The starting design is an 88-residue helical minibinder that rests its second and third helices against a TIR domain-containing protein from Actiniaria, the sea anemones.

The target sequence, which may be one domain of that protein, is: MTEFKVLFLYTKKDKHNSEELKDYLRMKLGSHVKLNNILDVLGNQSTLEDELFQSKCIVLVYSKTCEDYLQEGYSEFRDDFVTFDGSIIKAFVQEDTVTNRIVVVYFNSEQPKDWIAKRLGTSRLFHLEGDCFDKVDPRLDEFVQTVKSLTKKQLK

The starting binder is: SEEEFESIEKQQIELKEKVEADPNLPLEVLEEYFDQAADLIERLIKYRKEAGSNTKEMRDLHQNLLYLAYLTDERIEKAKAEEARRNQ

A model of the two together, with the target as the first chain:
Amino acid sequence: MTEFKVLFLYTKKDKHNSEELKDYLRMKLGSHVKLNNILDVLGNQSTLEDELFQSKCIVLVYSKTCEDYLQEGYSEFRDDFVTFDGSIIKAFVQEDTVTNRIVVVYFNSEQPKDWIAKRLGTSRLFHLEGDCFDKVDPRLDEFVQTVKSLTKKQLK
Amino acid sequence: SEEEFESIEKQQIELKEKVEADPNLPLEVLEEYFDQAADLIERLIKYRKEAGSNTKEMRDLHQNLLYLAYLTDERIEKAKAEEARRNQ
């Protein structure tokens, strides 16, 4: 049975919100979908590249720190670092054949830069608030439906 | 240069051994080791850009450094939380 994978990528400051979103999404998805963060990948002796190829959906939690690493910079903010190789992610975002598997979530007021926003399109960008899990939020519902559509059988 | 990549590789191994050898490292030492891992990551990013390549060896070393930095940071977070609890 082929397992449908969703991979979450986030920086340290977004860890709490990202893990809450992952837990919420787990409650909304069937048991055939596995939700991984980068620690699941590296702890299981897999690689980021392999998991990107195997994942039906990549949830990129976007922030200024995330942008800096995607541009191959290192953030000087010690308390907000990434656990993924930004060059690999940037290459995947720029591949036409894989961009439709990428979903961007941002919890901050700063929206994603044009290079990623225009490539993915607004239907793949979700501005969520940290308290959205406690209330009815159409943006959260749209995010969930988008992930559901990506984790359905694609072989037709 | 190939010498820079091998230097980063050697230092990652040495740092990993230091972090793993003592589960009771003091917070100040853990913070120093995290800074060293972060410096190695920055050096590797620069090396990859200057080399104009992204070989499997480079990606594997990068991921090993990221994992080491993350595990060290988790120990730092635990130590800070424990210290805060004691000082209340």
């Amino acid at each position: 049975m082929t397992e449908f994978k969703v991979l979450f990528l986030y920086t340290k400051k977004d860890k709490h919100n990202s893990e809450e979103l992952k837990d919420y999404l787990r409650m909304k998805l069937g048991s055939h979908v596995k939700l991984n963060n980068i620690l699941d990948v590296l702890g299981n002796q897999s690689t980021l590249e392999d998991e990107l190829f195997q994942s039906k959906c990549i949830v990129l939690v976007y922030s200024k720190t995330c942008e800096d690493y995607l541009q191959e910079g290192y953030s000087e903010f010690r308390d907000d670092f990434v656990t993924f190789d930004g060059s690999i992610i940037k290459a995947f975002v720029q591949e036409d054949t894989v961009t439709n598997r990428i979903v961007v979530v941002y919890f901050n007021s700063e929206q994603p830069k044009d290079w990623i926003a225009k490539r993915l399109g607004t239907s793949r960008l979700f501005h969520l608030e940290g308290d959205c899990f406690d209330k009815v939020d159409p943006r959260l519902d749209e995010f969930v439906q988008t992930v559901k559509s990506l984790t359905k059988k694609q072989l037709k | 240069s190939e010498e820079e990549f091998e230097s980063i590789e050697k230092q990652q191994i040495e740092l990993k051994e230091k972090v793993e050898a003592d589960p009771n490292l003091p917070l100040e030492v853990l913070e120093e080791y995290f800074d060293q891992a972060a410096d190695l990551i920055e050096r590797l990013i620069k090396y990859r850009k200057e080399a104009g390549s992204n070989t499997k060896e480079m990606r594997d070393l990068h991921q090993n450094l990221l994992y080491l930095a993350y595990l060290t940071d988790e120990r730092i977070e635990k130590a800070k939380a424990e210290e805060a609890r004691r000082n209340q």

Binder helix 3 makes most of the contacts. Its L66, Y67 and Y70 cover a largely nonpolar patch formed by target L39, L42, T83 and F84, while Q63 hydrogen-bonds to the backbone of target L48. At one end, binder R59 pairs with target E49; at the other, D73 and E74 pair with target K12 and K15. From helix 2, F34 and D35 meet target R78, and R48 pairs with target D85. Every structure and binding effect described here is a computer prediction, not a measurement.

The first variant combines F to D at position 34, R to A at 59 and A to P at 69, and predicted binding is far weaker. No reliable complex emerges, so explanations are tentative. The binder gives up a ring that lay against target R78 and F81 and its salt bridge to target E49, and proline may disrupt helix 3. The starting design remains the incumbent, the best so far.

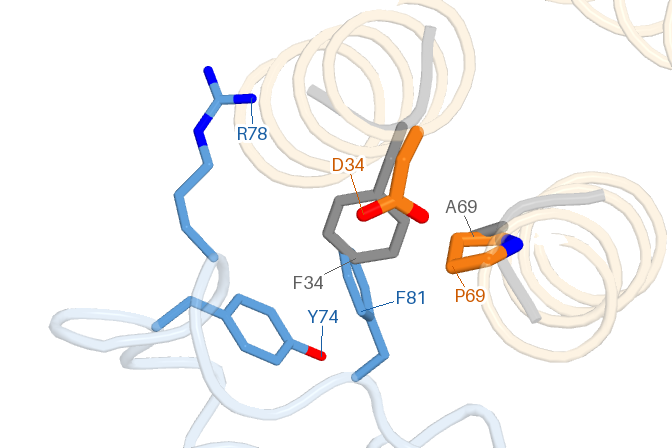
Binder replacements F to D at position 34 and A to P at 69 near target Y74, R78 and F81, with old side chains gray, new ones orange and target residues blue. The close-ups each come from a single predicted structure, whose polar contacts are dashed; the text goes by what most predictions agree on, which may be fewer bonds.

With L to F at position 66 and E to K at 74, the binder underperforms badly in silico. Its placement is again uncertain. The ring may be too bulky for leucine's place against target F84 and D85, and lysine puts a positive charge where glutamate paired with target K15.

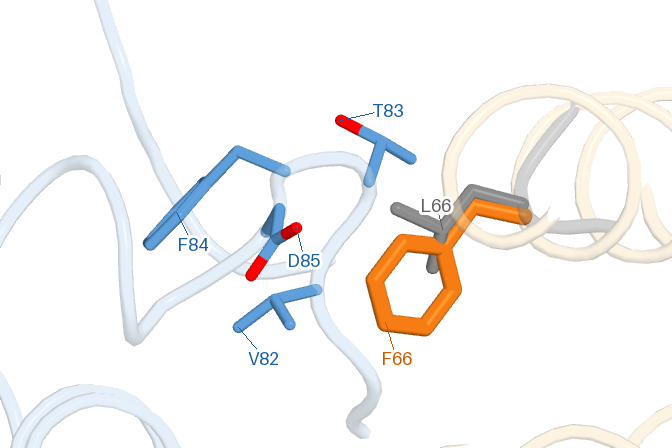
L to F at position 66, laid onto the earlier design's pose, beside target T83, F84 and D85.

A variant with Q to E at position 63 and E to D at 74 is expected to be a stronger binder. E63 keeps the hydrogen bond to the target L48 backbone and now also nestles against that residue. The shorter D74 still pairs with target K15 and adds contact with target L39, while binder Y70 reaches target Y10. The gain may reflect a closer fit with polar partners preserved, though neither replacement can take sole credit. This variant becomes the incumbent.

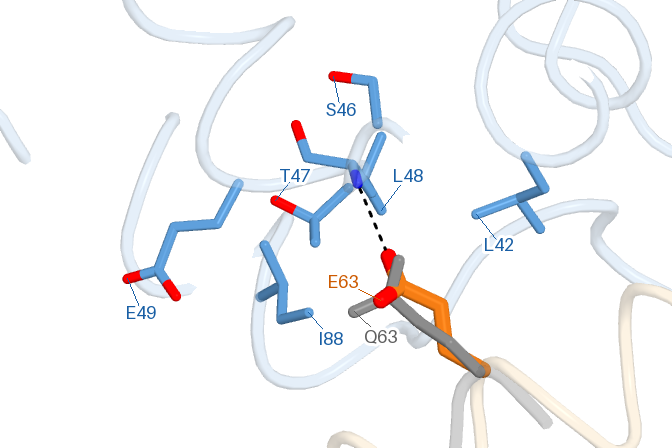
Q to E at position 63 among target L42, T47, L48 and E49.

Replacing D with W at position 39, I with M at 41 and L with V at 71 leaves predicted binding about the same. Tryptophan forfeits a salt bridge to target R78 and finds no lasting partner. Methionine lies against target F77 as isoleucine did, and valine, like leucine, only grazes target L39. The lost bridge may be dispensable or offset by small gains elsewhere. The incumbent stays.

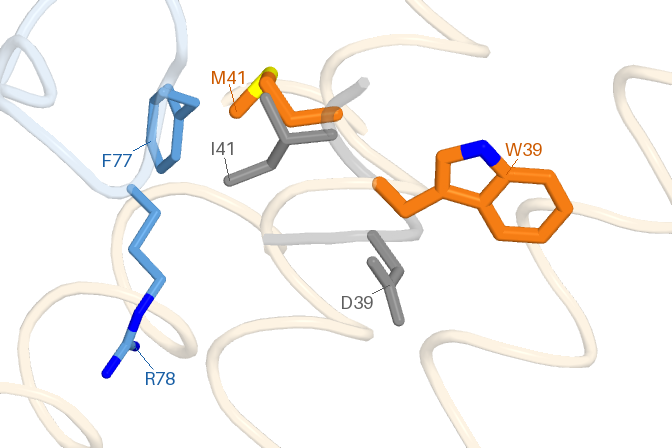
I to M at position 41 and D to W at 39, with target F77 and R78.

Next come I to F at position 45 and E to H at 63, and predicted binding is weaker. Phenylalanine keeps the contact with target Y74 and adds G73. Histidine still touches target L42, but lets go of target L48 and hydrogen-bonds to the S46 backbone instead, plausibly a poorer anchor.

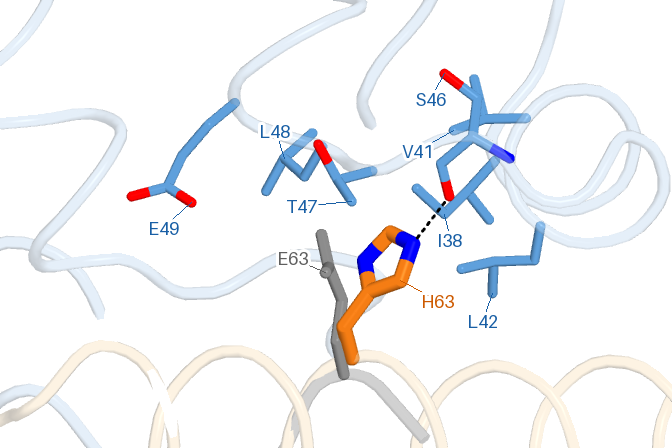
E to H at position 63 near target L42, S46 and L48.

The variant carrying E to R at position 42 and Y to L at 67 underperforms in silico. Arginine removes a like-charge encounter with target E76 and lies against F77, yet neighboring binder residues 35, 38 and 39 lose contacts with target R78. Leucine reaches only target L42, where tyrosine spanned L39, L42 and G43. Either loss could explain the decline.

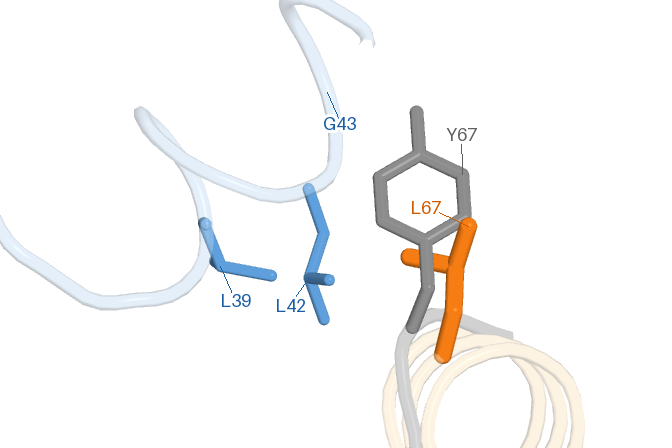
Y to L at position 67 facing target L39, L42 and G43.

I to M at position 45, K to Y at 49 and E to L at 63 together give what is expected to be a weaker binder. Methionine adds target Y69 to its contacts, while tyrosine loses lysine's light touch on target residues 72 to 74. L63 still fits against target L42 and L48, but its side chain cannot hydrogen-bond, which suggests that nonpolar contact alone is insufficient here.

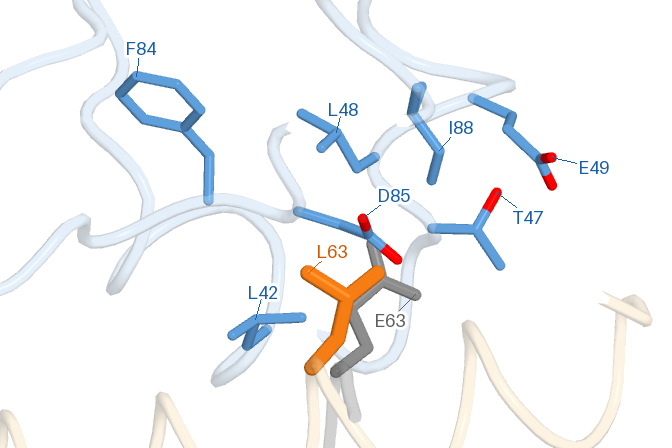
E to L at position 63 near target L42, T47 and L48.

Predicted binding is weaker with F to L at position 34, D to K at 35 and E to T at 42. Leucine shifts from target F81 to F77, and threonine merely brushes target Y74. Lysine brings a positive charge close to target R78, and binder D39 loses its bridge to that arginine, so repulsion may contribute.

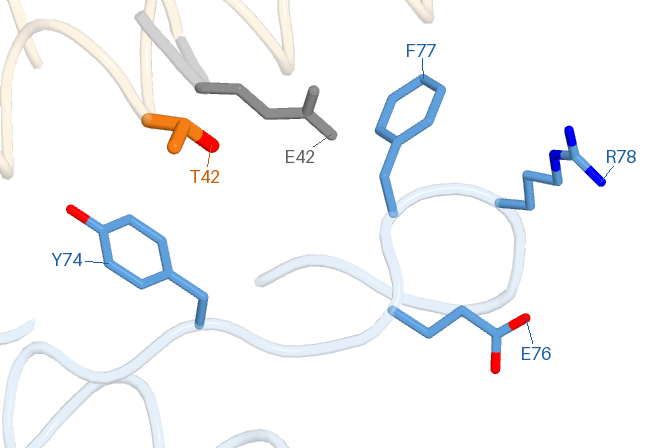
E to T at position 42 near target Y74, E76, F77 and R78.

Combining E to Q at position 42, R to E at 59 and L to R at 71 makes predicted binding far weaker. The model cannot place this variant with confidence. Position 59, which lay against target I88 and originally paired with E49, now carries the same charge as that glutamate, and position 71 brings a charge near nonpolar target L39. Both are possible causes.

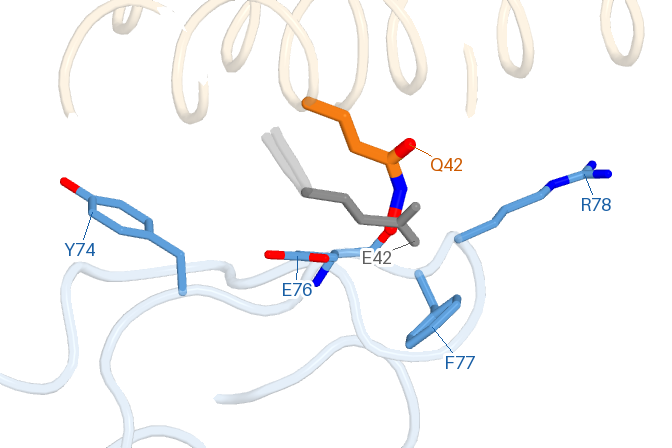
E to Q at position 42 with target Y74, E76, F77 and R78.

With N to I at position 54 and L to M at 66, the variant underperforms in silico. The binder loop loses its faint contact with target S87, and methionine retains target F77 but trades F84 for T83. Branched leucine may suit this spot better than a flexible chain, although the loop replacement could also matter.

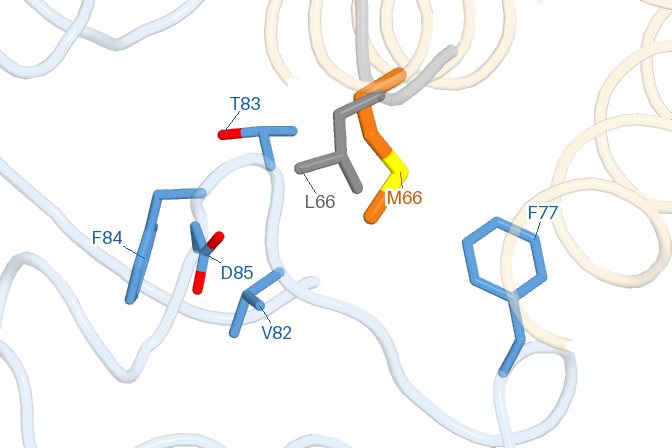
L to M at position 66 beside target F77, T83 and F84.

A variant with D to T at position 74 and E to K at 77 is expected to be a much weaker binder. It yields no dependable model of the complex. Both original acids paired with target K15, so neutralizing one and reversing the other probably turns attraction into repulsion.

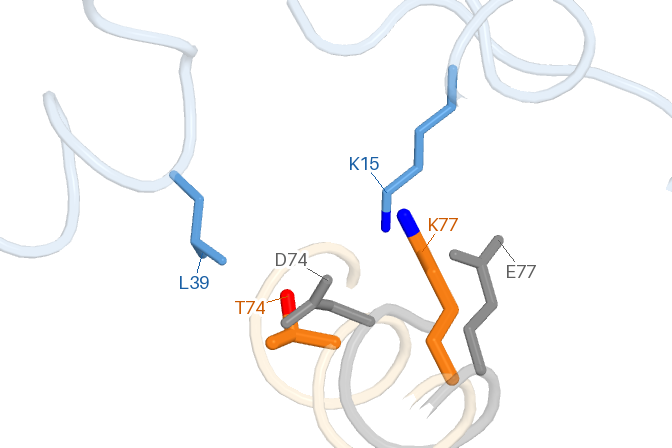
E to K at position 77 and D to T at 74, laid onto the earlier design's pose, near target K15 and L39.

For L to F at position 66 with L to E at 71, predicted binding is far weaker. The ring settles against target F81 and T83, leaving leucine's partners F77 and F84, and glutamate makes no persistent contact. Binder R48 and D74 also lose contacts with target S87 and L39. Both variants containing F66 fare very poorly, hinting at a size limit, although neither isolates it.

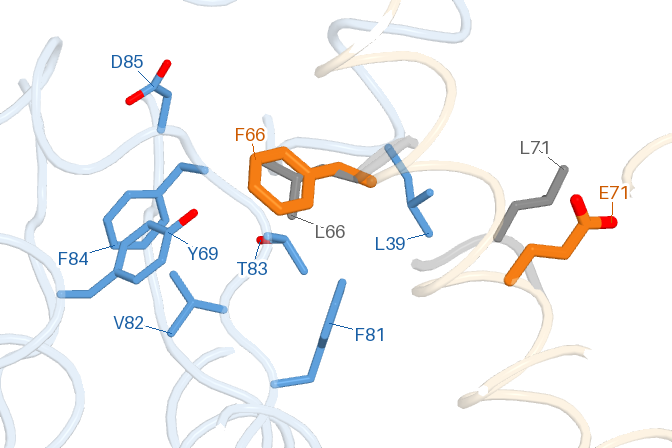
L to F at position 66 and L to E at 71, with target L39, F81, T83 and F84.

E to K at position 42 with E to I at 63 underperforms in silico. Isoleucine preserves the contacts with target L42 and L48 but loses the backbone hydrogen bond, as leucine did. Lysine hardly engages target E76 despite their opposite charges, and helix 2 loses contacts with target R78, as it did with arginine here.

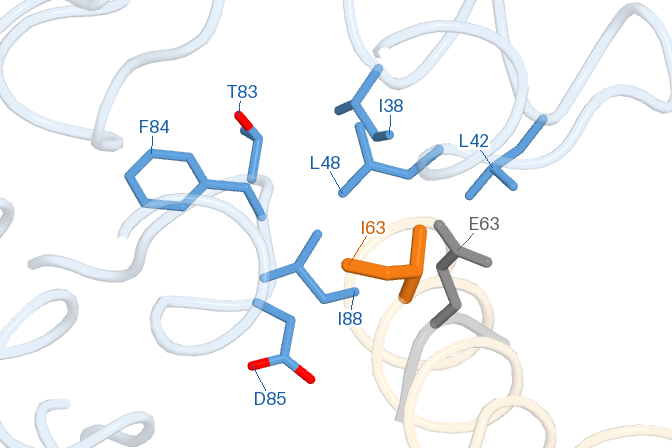
E to I at position 63 among target I38, L42, L48 and F84.

Predicted binding is weaker after F to L at position 34 and K to N at 49. Neither new side chain holds a contact with the target. Leucine apparently lacks the reach of the ring that met target F81, and asparagine withdraws from target residues 72 to 74.

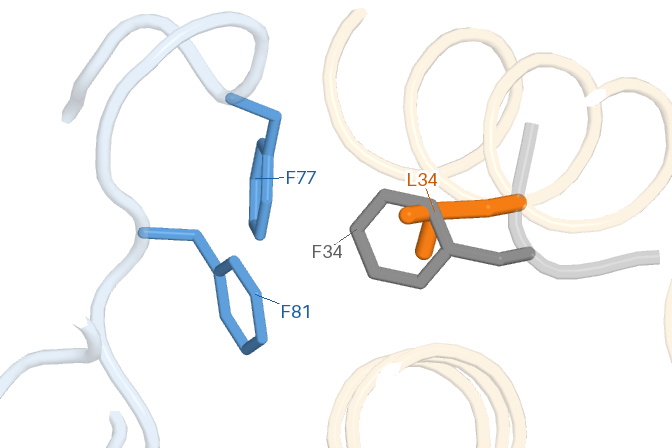
F to L at position 34 near target F77 and F81.

The variant with A to Y at position 38 and Y to L at 70 outperforms the incumbent in silico. Y38 lies against target R78 and F81, where alanine touched F77 and R78. L70 gives up target Y10, including a hydrogen bond, and K15, but keeps I38, L39, F81 and T83. Leucine may suit that mostly nonpolar patch while the new ring covers more of target F81; their contributions cannot be separated. Both are carried forward in the new incumbent.

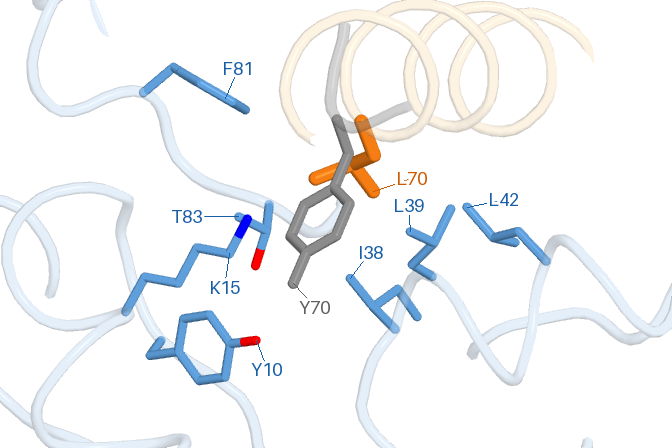
Y to L at position 70 among target Y10, I38, L39, F81 and T83.

With Y to F at position 33, I to F at 45 and E to D at 77, the variant is expected to be a stronger binder. Position 33 stays off the interface, F45 meets target Y69 in place of Y74, and D77 preserves the bridges to target K12 and K15. Binder H62 gains a hydrogen bond to target D85, and L66 reaches target L42. The contacts single out no cause, and F45 also appeared in a variant that underperformed. This one takes over as the incumbent.

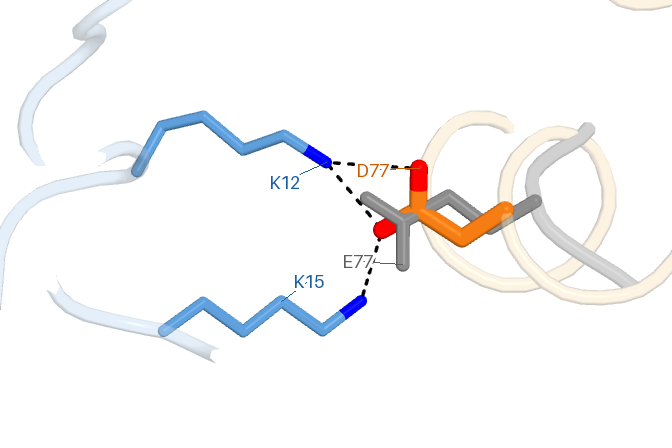
E to D at position 77 facing target K12 and K15.

Changing D to Y at both positions 73 and 74 makes predicted binding far weaker. The rings still touch the target lysines, but the salt bridges to K12 and K15 vanish. Binder E63 and Y67 also lose contacts, suggesting that the added bulk unsettles helix 3.

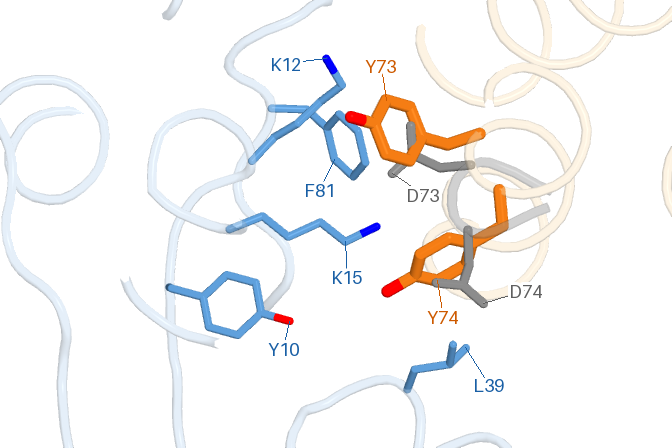
D to Y at positions 73 and 74 near target K12, K15, L39 and F81.

D to Q at position 39 with L to N at 66 underperforms in silico. Binder residues 39 and 42 both lose their bridges to target R78. Polar asparagine only skims the surface, where leucine fitted against target L42, T83 and F84. Since an earlier variant lost D39 without a net penalty, position 66 is the likelier cause.

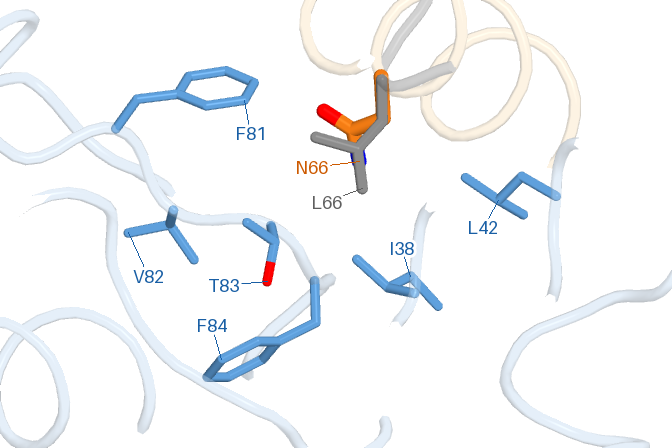
L to N at position 66 among target L42, F81, T83 and F84.

The best design overall is the last incumbent, which is expected to be a far stronger binder than the start and has a confidently modelled interface. It carries F33, Y38, F45, E63, L70, D74 and D77, and its sequence is: SEEEFESIEKQQIELKEKVEADPNLPLEVLEEFFDQAYDLIERLFKYRKEAGSNTKEMRDLHENLLYLALLTDDRIDKAKAEEARRNQ

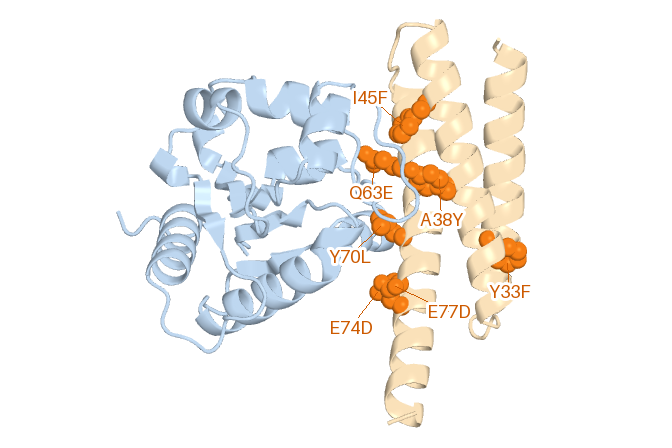
The final complex, with the target pale blue, the binder pale orange and side chains that differ from the start as orange spheres.

The predictions favor a binder with a nonpolar center and charged edges, though replacements always came in groups, so each preference is an inference. On helix 3, leucines at 66 and 70 and tyrosine at 67 cover the patch around target L39, L42 and F84. Position 63 does best with glutamate, which touches target L42 and hydrogen-bonds to the L48 backbone. Acids at 73, 74 and 77, all aspartate in the best design, match target K12 and K15, while R59 matches target E49, and R48 and H62 meet target D85. On helix 2, the models favor rings at 34 and 38 against target F81, and acids at 35 and 42 near target R78, with the acid at 39 apparently less essential.

The same predictions argue against positive charges facing target K12, K15 or R78, and against giving up R59 or the acids on helix 3. They also disfavor a bulky, flexible or polar substitute for leucine at 66, a charge at 71, and any side chain at 63 that loses the hydrogen bond to the target L48 backbone.